Redesigning a minibinder against TsaE

The target was the tRNA threonylcarbamoyladenosine biosynthesis protein TsaE from Bacteroidota.

Target sequence: MEITIKSLDTIHEAAKEFIKGMGKGKVFAFYGKMGAGKTTFIKALCEVLGVEDVITSPTFSLINEYTDGQGNPIYHFDFYRIKKLEEVYDMGYEDYFYSGCLCLLEWPELIEGILPEDVVKITIEEQADGTRKLVCS

Starting minibinder sequence: MSRRERRRERERERRQEVVIDIAKLNLDYGYDVGLSEEERSRFIKLIYRDPDRGIDALEEEVDRRIAATGSRKILENLLEFKREIRELKRELQ

The predicted pose of the binder on its target:
């Protein structure tokens, strides 16, 4: 699956397209450099799903929990600032990754060894023309 | 817990921290030296499985790119990346 995000004006349309392509996937790992648009896209995705909470990267808390428009939890992770893998174990990551609830992971590179087998890997890359390309593998 | 056991635990924790710090350097500099997302992910996996081998493999790739690049900016980034990797690598020894 490949989605082009032409601008912020079209990002919710891109999120709707992403939702149509999600299938039965629950844990989504977002790869891309800082500034590629990971948090911005995750915010748009959550908004389309009906989240009314403030959506920000949980850089210091490791995890934010939101509630979608149907009352289901969405778990949003940011692993960039971990110092030890024990922090991820201590938070009880398995209770989230294997919950059946939507999990949106920023900076999954730092926890590659514990990602679930059915993780969906998403890469966001800025193109030369300033658009963003989102590729699901 | 004995004094010897506490020392071993602190050494293991320090090693984990260095391994994660090198993985973060790979993320931060890798984008600026032209490593693909796939390449960065592979080096991180290797570093976690076998830190000595993974760090050596990353250094070899950095060295290869230093030799190959015609860009002064990329060369400066590669040289700084190599220095930081080597500094952290010394902490493992």
């Amino acid at each position: 699956m490949e989605i082009t995000i032409k601008s912020l004006d079209t990002i919710h349309e891109a999120a709707k397209e992403f939702i149509k392509g999600m299938g039965k996937g629950k844990v989504f790992a977002f790869y891309g450099k800082m500034g590629a648009g990971k948090t911005t896209f995750i915010k748009a995705l959550c908004e389309v799903l009906g989240v009314e909470d403030v959506i920000t990267s949980p850089t210091f808390s490791l995890i934010n929990e939101y509630t979608d428009g149907q009352g289901n939890p969405i778990y949003h992770f940011d692993f960039y600032r971990i110092k030890k893998l024990e922090e991820v174990y201590d938070m009880g990551y398995e209770d989230y990754f294997y919950s059946g609830c939507l999990c949106l992971l920023e900076w999954p590179e730092l926890i590659e060894g514990i990602l679930p087998e059915d993780v969906v890997k998403i890469t966001i890359e800025e193109q030369a023309d300033g658009t963003r390309k989102l590729v699901c593998s | 817990m004995s004094r010897r056991e506490r020392r071993r635990e602190r050494e293991r924790e320090r090693r984990q921290e260095v391994v994660i710090d090198i993985a973060k350097l790979n993320l931060d500099y890798g984008y600026d030296v032209g490593l693909s997302e796939e390449e960065r992910s592979r080096f991180i996996k290797l570093i976690y499985r076998d830190p000595d081998r993974g760090i050596d493999a990353l250094e070899e790739e950095v060295d290869r790119r230093i030799a190959a690049t015609g860009s002064r900016k990329i060369l400066e980034n590669l040289l700084e990346f190599k220095r930081e990797i080597r500094e952290l690598k010394r902490e493992l020894q």

All structures and changes in binding described here were computed, and none was measured.

The first mutant carried Y31D, in the binder's first helix. The starting design, which served as the baseline, had no reliable placement on the target, so Tyr31 had no assignable partners. Predicted binding was essentially unchanged. Exchanging the aromatic ring for a small acid left the placement just as uncertain, and the replacement was dropped.

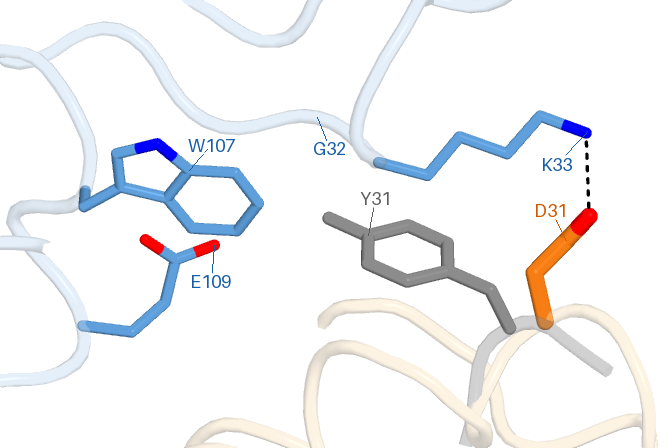
Y31D near the target's Gly32, Lys33, Trp107 and Glu109, with the old side chain gray, the new one orange and target residues blue. The close-ups each come from a single predicted structure, whose polar contacts are dashed; some don't hold up in repeat predictions, and the text doesn't count them.

Y48K put a flexible, charged side chain in place of a tyrosine in the second helix, again with no known contacts. This mutant came out behind in the prediction. Since neither version docked convincingly, no particular interaction could be blamed, and Tyr48 stayed.

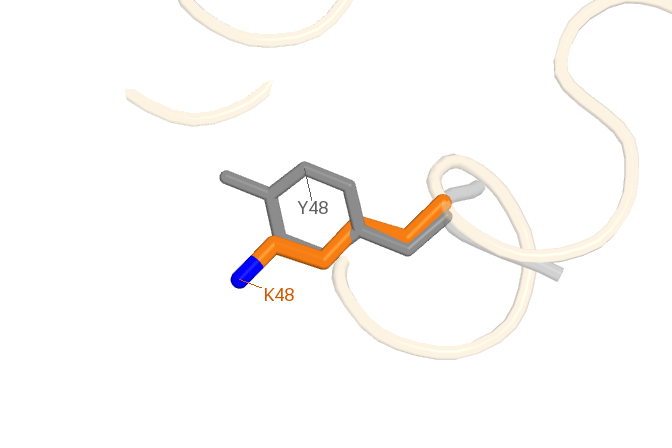
Y48K, with the old binder superimposed on the new pose and no target residue near enough to draw.

I20Q and Y31E together made the first helix more polar, at positions whose partners were still undefined. The calculation disfavored the pair. No dependable complex emerged, so the structure could not say which replacement mattered, and neither was kept.

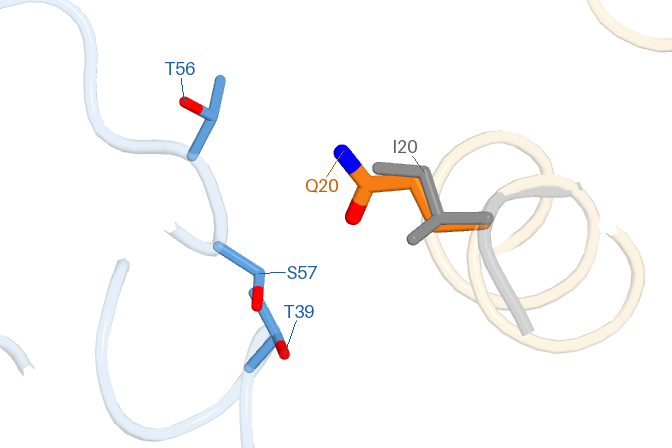
I20Q, with the old binder superimposed on the new pose, beside the target's Thr39, Thr56 and Ser57.

The next mutant combined D28M in the first helix with K45N in the second, removing charged residues that had no established contacts. It was predicted to bind far more tightly and became the baseline. The binder now had a well-defined position, with Met28 lying against the target's Tyr80 and Trp107, while Asn45 only grazed Glu112 and Gly113. Methionine plausibly suited that aromatic surface better than aspartate, whose charge is costly to shield from water. Neither replacement was tested alone, however, so the gain belonged to the pair.

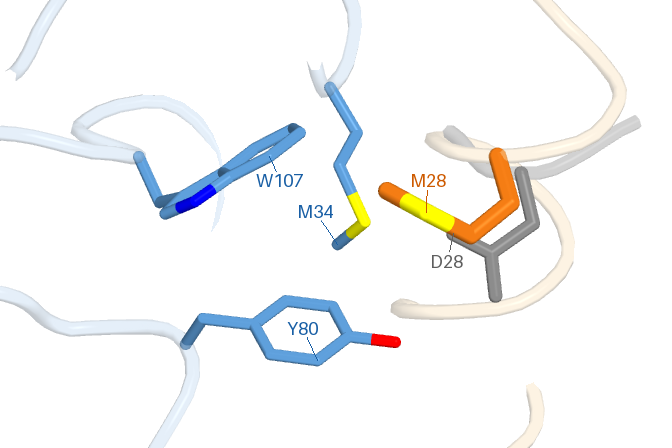
D28M with the target's Met34, Tyr80 and Trp107.

E17D and Y31H both shortened side chains in the first helix. In the new baseline, the binder's Glu17 rested on the target's Lys83. Its Tyr31 lay over the target's Gly32 and Lys33, hydrogen bonding to the Gly32 backbone and to Glu109. By the model, this mutant was much less likely to bind, and it was discarded. The docking became uncertain again. Histidine probably could not reach the partners of the tyrosine hydroxyl, although the shorter acid at position 17 may also have contributed.

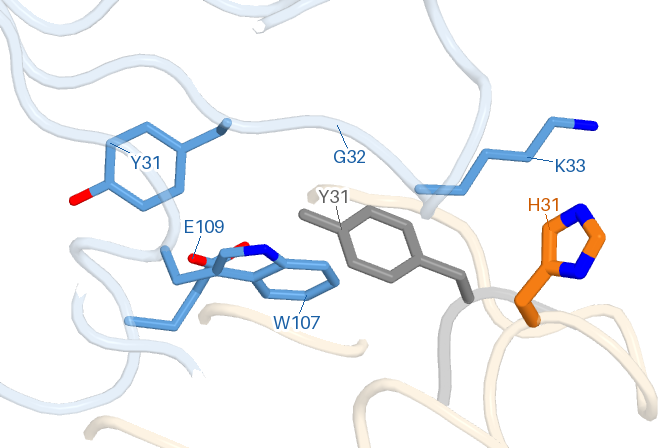
The binder's Y31H among the target's Tyr31, Gly32, Lys33, Trp107 and Glu109.

D52E and L58F lay in the third helix, where neither original residue made lasting contact with the target. Predicted binding was stronger, and both replacements were carried forward. The new side chains also stayed clear of the target, but the interface shifted elsewhere. The binder's Ile20 gained packing against Leu85, and its Tyr31 against Trp107 and Glu109. Meanwhile, its Met28 lost touch with Tyr80 and its Asp32 gave up a salt bridge to Lys33. A small adjustment in how the binder's helices sat together could account for this, though that was only an inference.

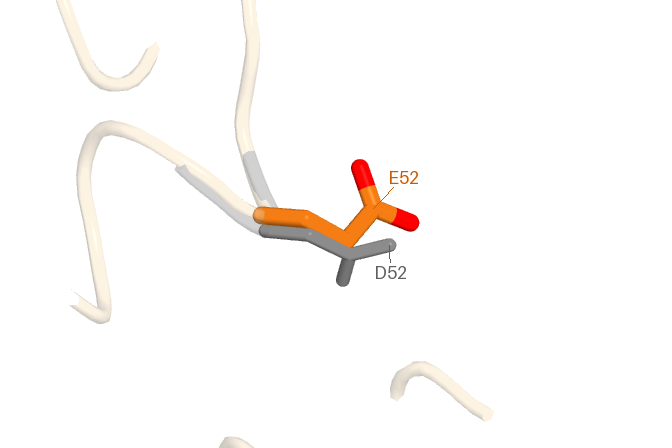
D52E, with no target residue within drawing distance.

S41H enlarged a second-helix serine that sat against the target's Glu112. The mutant came out far behind and was set aside. With histidine there, the model no longer found a trustworthy pose. The likeliest explanation was space: serine allowed the helix to approach the target closely, and an imidazole ring may have held it off.

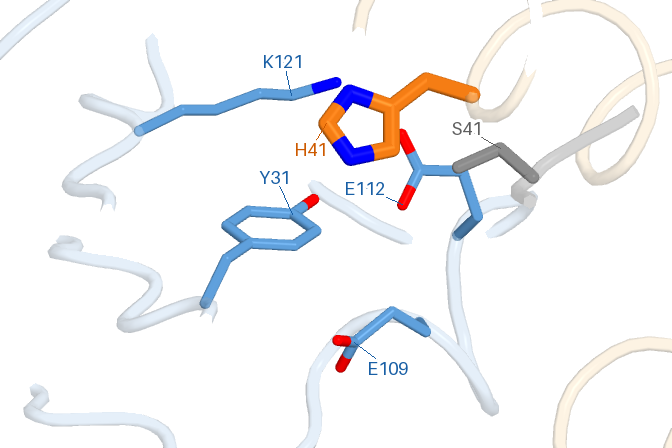
The binder's S41H near the target's Tyr31, Glu109, Glu112 and Lys121.

L27Y changed a first-helix leucine that nestled against the target's Trp107, Glu109 and Leu110. Predicted binding was much weaker, so the leucine stayed. The tyrosine version had no stable placement. Although aromatic rings often pack well against tryptophan, this site probably lacked room for a long, rigid side chain with a polar tip.

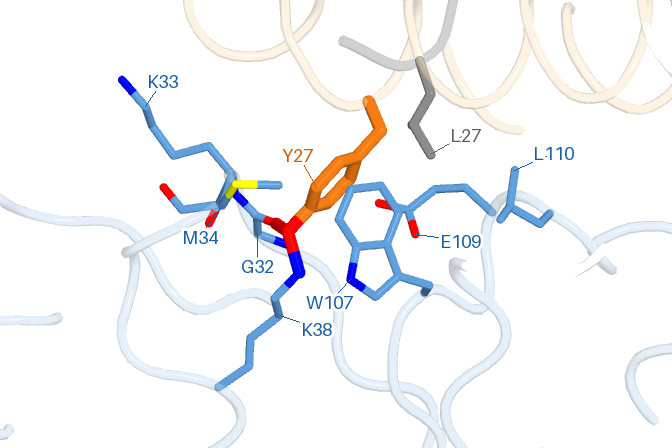
L27Y with the target's Gly32, Lys33, Met34, Lys38, Trp107, Glu109 and Leu110.

I20F and A23L added hydrophobic bulk to the first helix. The binder's Ile20 had lain along the target's Ile82, Lys83, Lys84 and Leu85, while Ala23 just brushed Leu110. The calculation strongly disfavored this mutant, and it was not kept. Phe20 and Leu23 retained those same partners, but the second helix let go: its Glu37 left the target's Tyr31, its Arg40 lost a salt bridge to Glu109, and its Ser41 parted from Glu112. The added bulk may have wedged the binder into a different angle, sacrificing contacts some distance away.

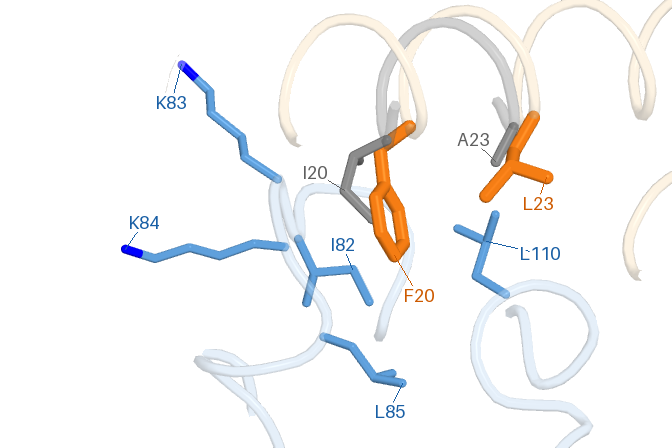
I20F and A23L against the target's Ile82, Lys83, Lys84, Leu85 and Leu110.

R40K preserved the positive charge of the second-helix arginine that paired with the target's Glu109. The mutant was predicted to bind far more weakly, and Arg40 was retained. No credible complex formed with lysine, suggesting that charge alone was insufficient. Arginine reaches farther, and its flat guanidinium group can engage both oxygens of a carboxylate, a geometry that lysine cannot reproduce.

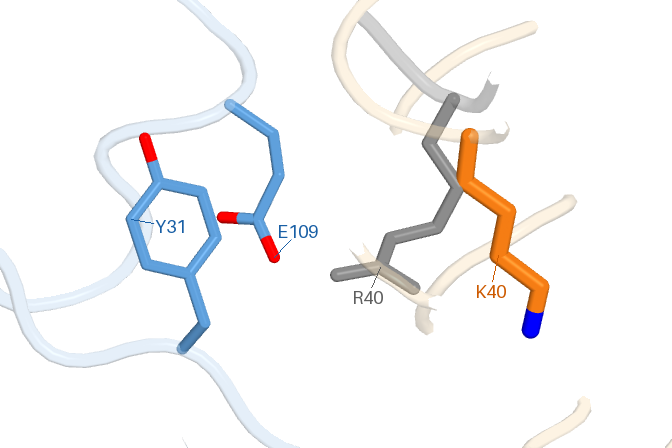
The binder's R40K beside the target's Tyr31 and Glu109.

L27G removed the binder side chain that touched the target's Trp107, Glu109 and Leu110. This made binding much less likely, by the model, and the baseline stood. The defined pose disappeared. Glycine would leave the hydrophobic patch uncovered and also tends to destabilize helices. Taken with the tyrosine result, this pointed to a site that needed filling, but with a side chain of leucine's size and shape.

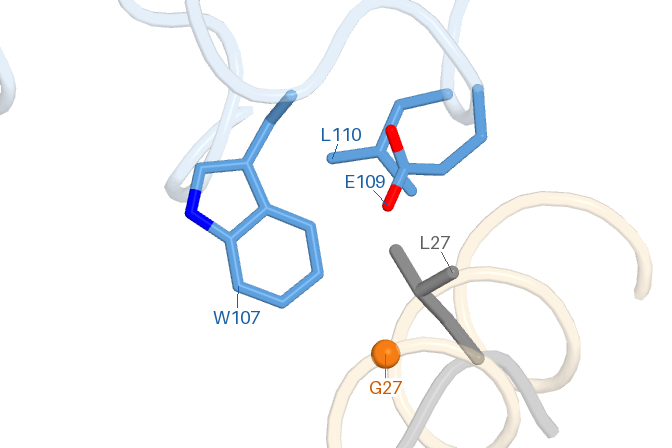
L27G facing the target's Trp107, Glu109 and Leu110.

The next mutant paired A23S with Y48K. The binder's Ala23 made only glancing contact with the target's Leu110, whereas Tyr48 now packed against Leu85 and Leu110 and hydrogen bonded to the Leu110 backbone. The pair fell far behind in the prediction and was dropped. The binder could no longer be placed with confidence. Lysine would be a poor substitute for a ring covering leucines, and Y48K alone had already been unfavorable in the starting design, but a cost from Ser23 could not be excluded.

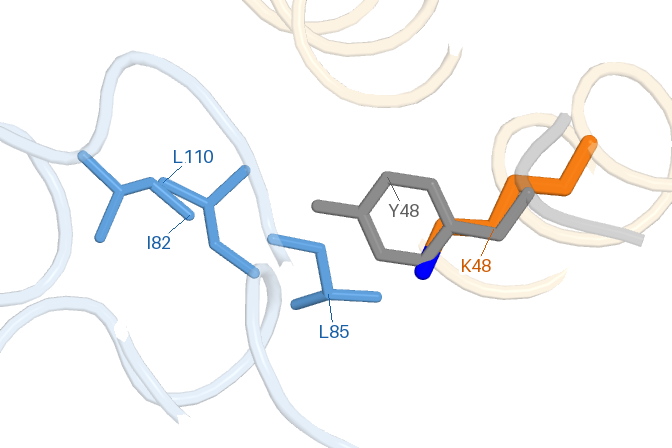
Y48K, overlaid on the earlier design's pose, with the target's Ile82, Leu85 and Leu110.

A23M and Y31N were then made together. The binder's Ala23 sat at the edge of the target's Leu110, and its Tyr31 packed on Gly32, Lys33, Trp107 and Glu109 while hydrogen bonding to Glu109 and the Gly32 backbone. Predicted binding weakened sharply, and neither replacement was adopted. The mutant lacked a settled orientation. Asparagine can form hydrogen bonds but, like histidine, falls short of tyrosine's reach and surface. Methionine may also have crowded position 23.

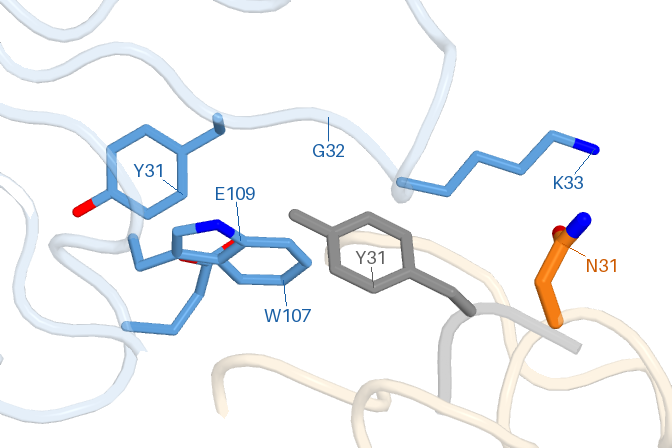
The binder's Y31N with the target's Tyr31, Gly32, Lys33, Trp107 and Glu109.

E17R and K24E reversed charges along the first helix. In this baseline, the binder's Glu17 leaned on the target's Lys84, while Lys24 packed against Tyr80 and Leu110 and hydrogen bonded to the backbone of Tyr80 and Ile82. The mutant was heavily disfavored by the calculation and went no further. Its docking was unreliable, and either replacement offered a plausible cause. Glutamate cannot donate hydrogen bonds to backbone carbonyls as lysine does, and Arg17 would bring positive charge toward the target's Lys83 and Lys84.

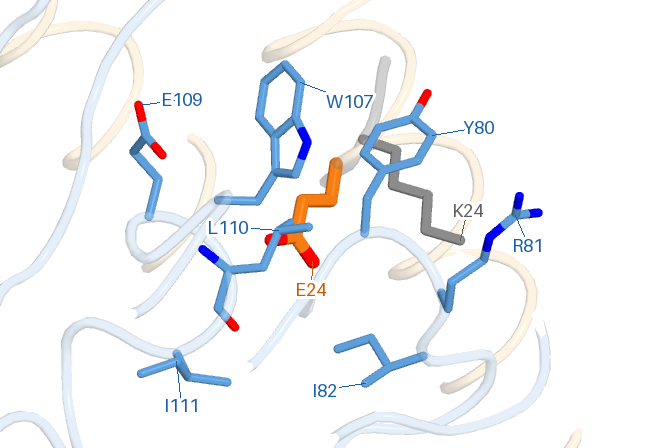
K24E, overlaid on the earlier design's pose, with the target's Tyr80, Arg81, Ile82, Trp107, Glu109, Leu110 and Ile111.

L27V and I44H altered neighboring parts of the interface. The binder's Leu27 covered the target's Trp107, Glu109 and Leu110, and Ile44, from the second helix, also pressed against Glu109. The model judged this mutant far less likely to bind, so the baseline remained. No clear binding mode survived. Valine is shorter than leucine and less comfortable in a helix, consistent with a need for close fit at position 27. Histidine may separately have disturbed the packing at position 44.

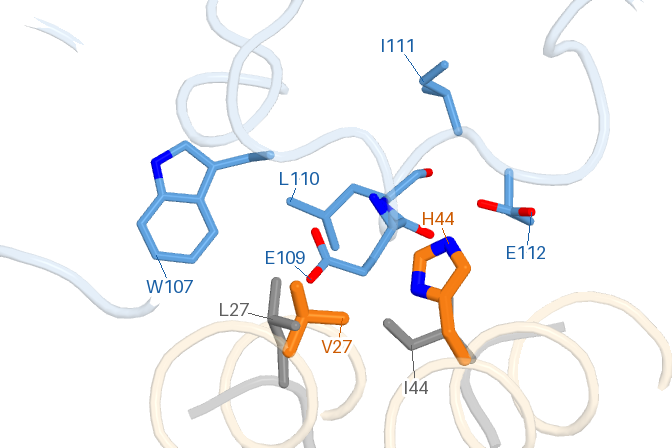
L27V and I44H, overlaid on the earlier design's pose, with the target's Trp107, Glu109, Leu110, Ile111 and Glu112.

E39R reversed the charge of a second-helix residue that had no persistent partner on the target. The mutant came out ahead in the prediction and became the baseline. Arg39 made no steady contact either, so the interface did not explain the gain. Removing an acid from the helix that faced the target's Glu109 and Glu112 might have helped at longer range.

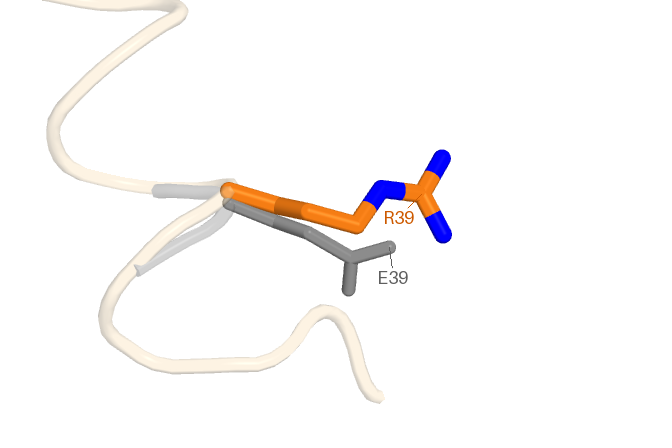
E39R, with no target residue close enough to show.

E11R made the same charge reversal in the first helix, at another residue without regular target contact. Predicted binding hardly moved, and the replacement was not taken up. Arg11 likewise stayed off the target, indicating that extra positive charge did not help everywhere.

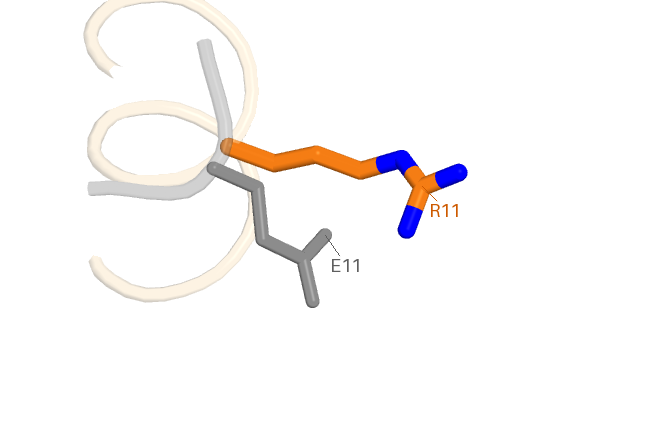
E11R, with no target residue in drawing range.

The best design overall carried D28M, E39R, K45N, D52E and L58F. It had a confidently modelled interface and was predicted to bind far more tightly than the starting design.

Final sequence: MSRRERRRERERERRQEVVIDIAKLNLMYGYDVGLSEERRSRFINLIYRDPERGIDAFEEEVDRRIAATGSRKILENLLEFKREIRELKRELQ

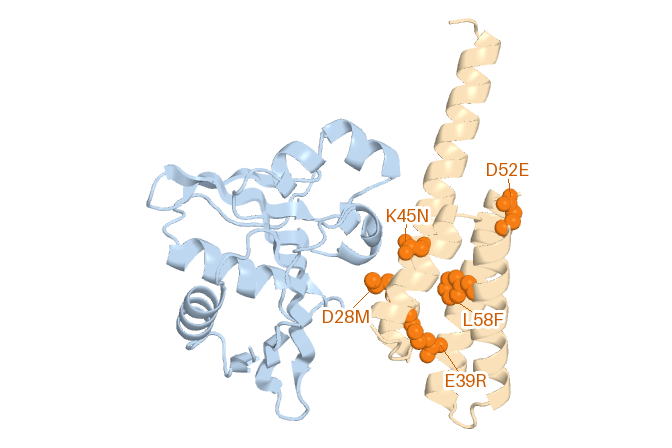
The final complex, with the target pale blue, the binder pale orange and side chains that differ from the start as orange spheres.

For this target, the predictions favored a closely fitted hydrophobic center, presented by the binder's first two helices. Leucine at binder position 27 covered the target's Trp107 and Leu110, with methionine at 28 also on Trp107, isoleucine at 20 along Ile82 to Leu85, and isoleucine at 44 against Glu109. Tyrosines at 31 and 48 supplied both packing and hydrogen bonds, the former to Glu109 and the Gly32 backbone, the latter to the Leu110 backbone.

Around that center, the model preferred polar groups with the appropriate reach: arginine at binder position 40 for Glu109, lysine at 24 for the backbone of Tyr80 and Ile82, and a small serine at 41 against Glu112. At the rim, the binder's Glu13 and Glu37 formed salt bridges with Lys84 and Lys121, though neither was varied and Glu37 also lay near the like-charged Glu112.

The clearest things to avoid, by the calculation, were tyrosine or glycine at binder position 27, lysine at 40 and histidine at 41. Added bulk at 20 and 23, loss of either tyrosine, and charge reversal at 17 and 24 also looked unfavorable, although that evidence came mostly from paired replacements. Positions outside the contact surface, in the second and third helices, offered predicted gains while leaving the central side chains intact.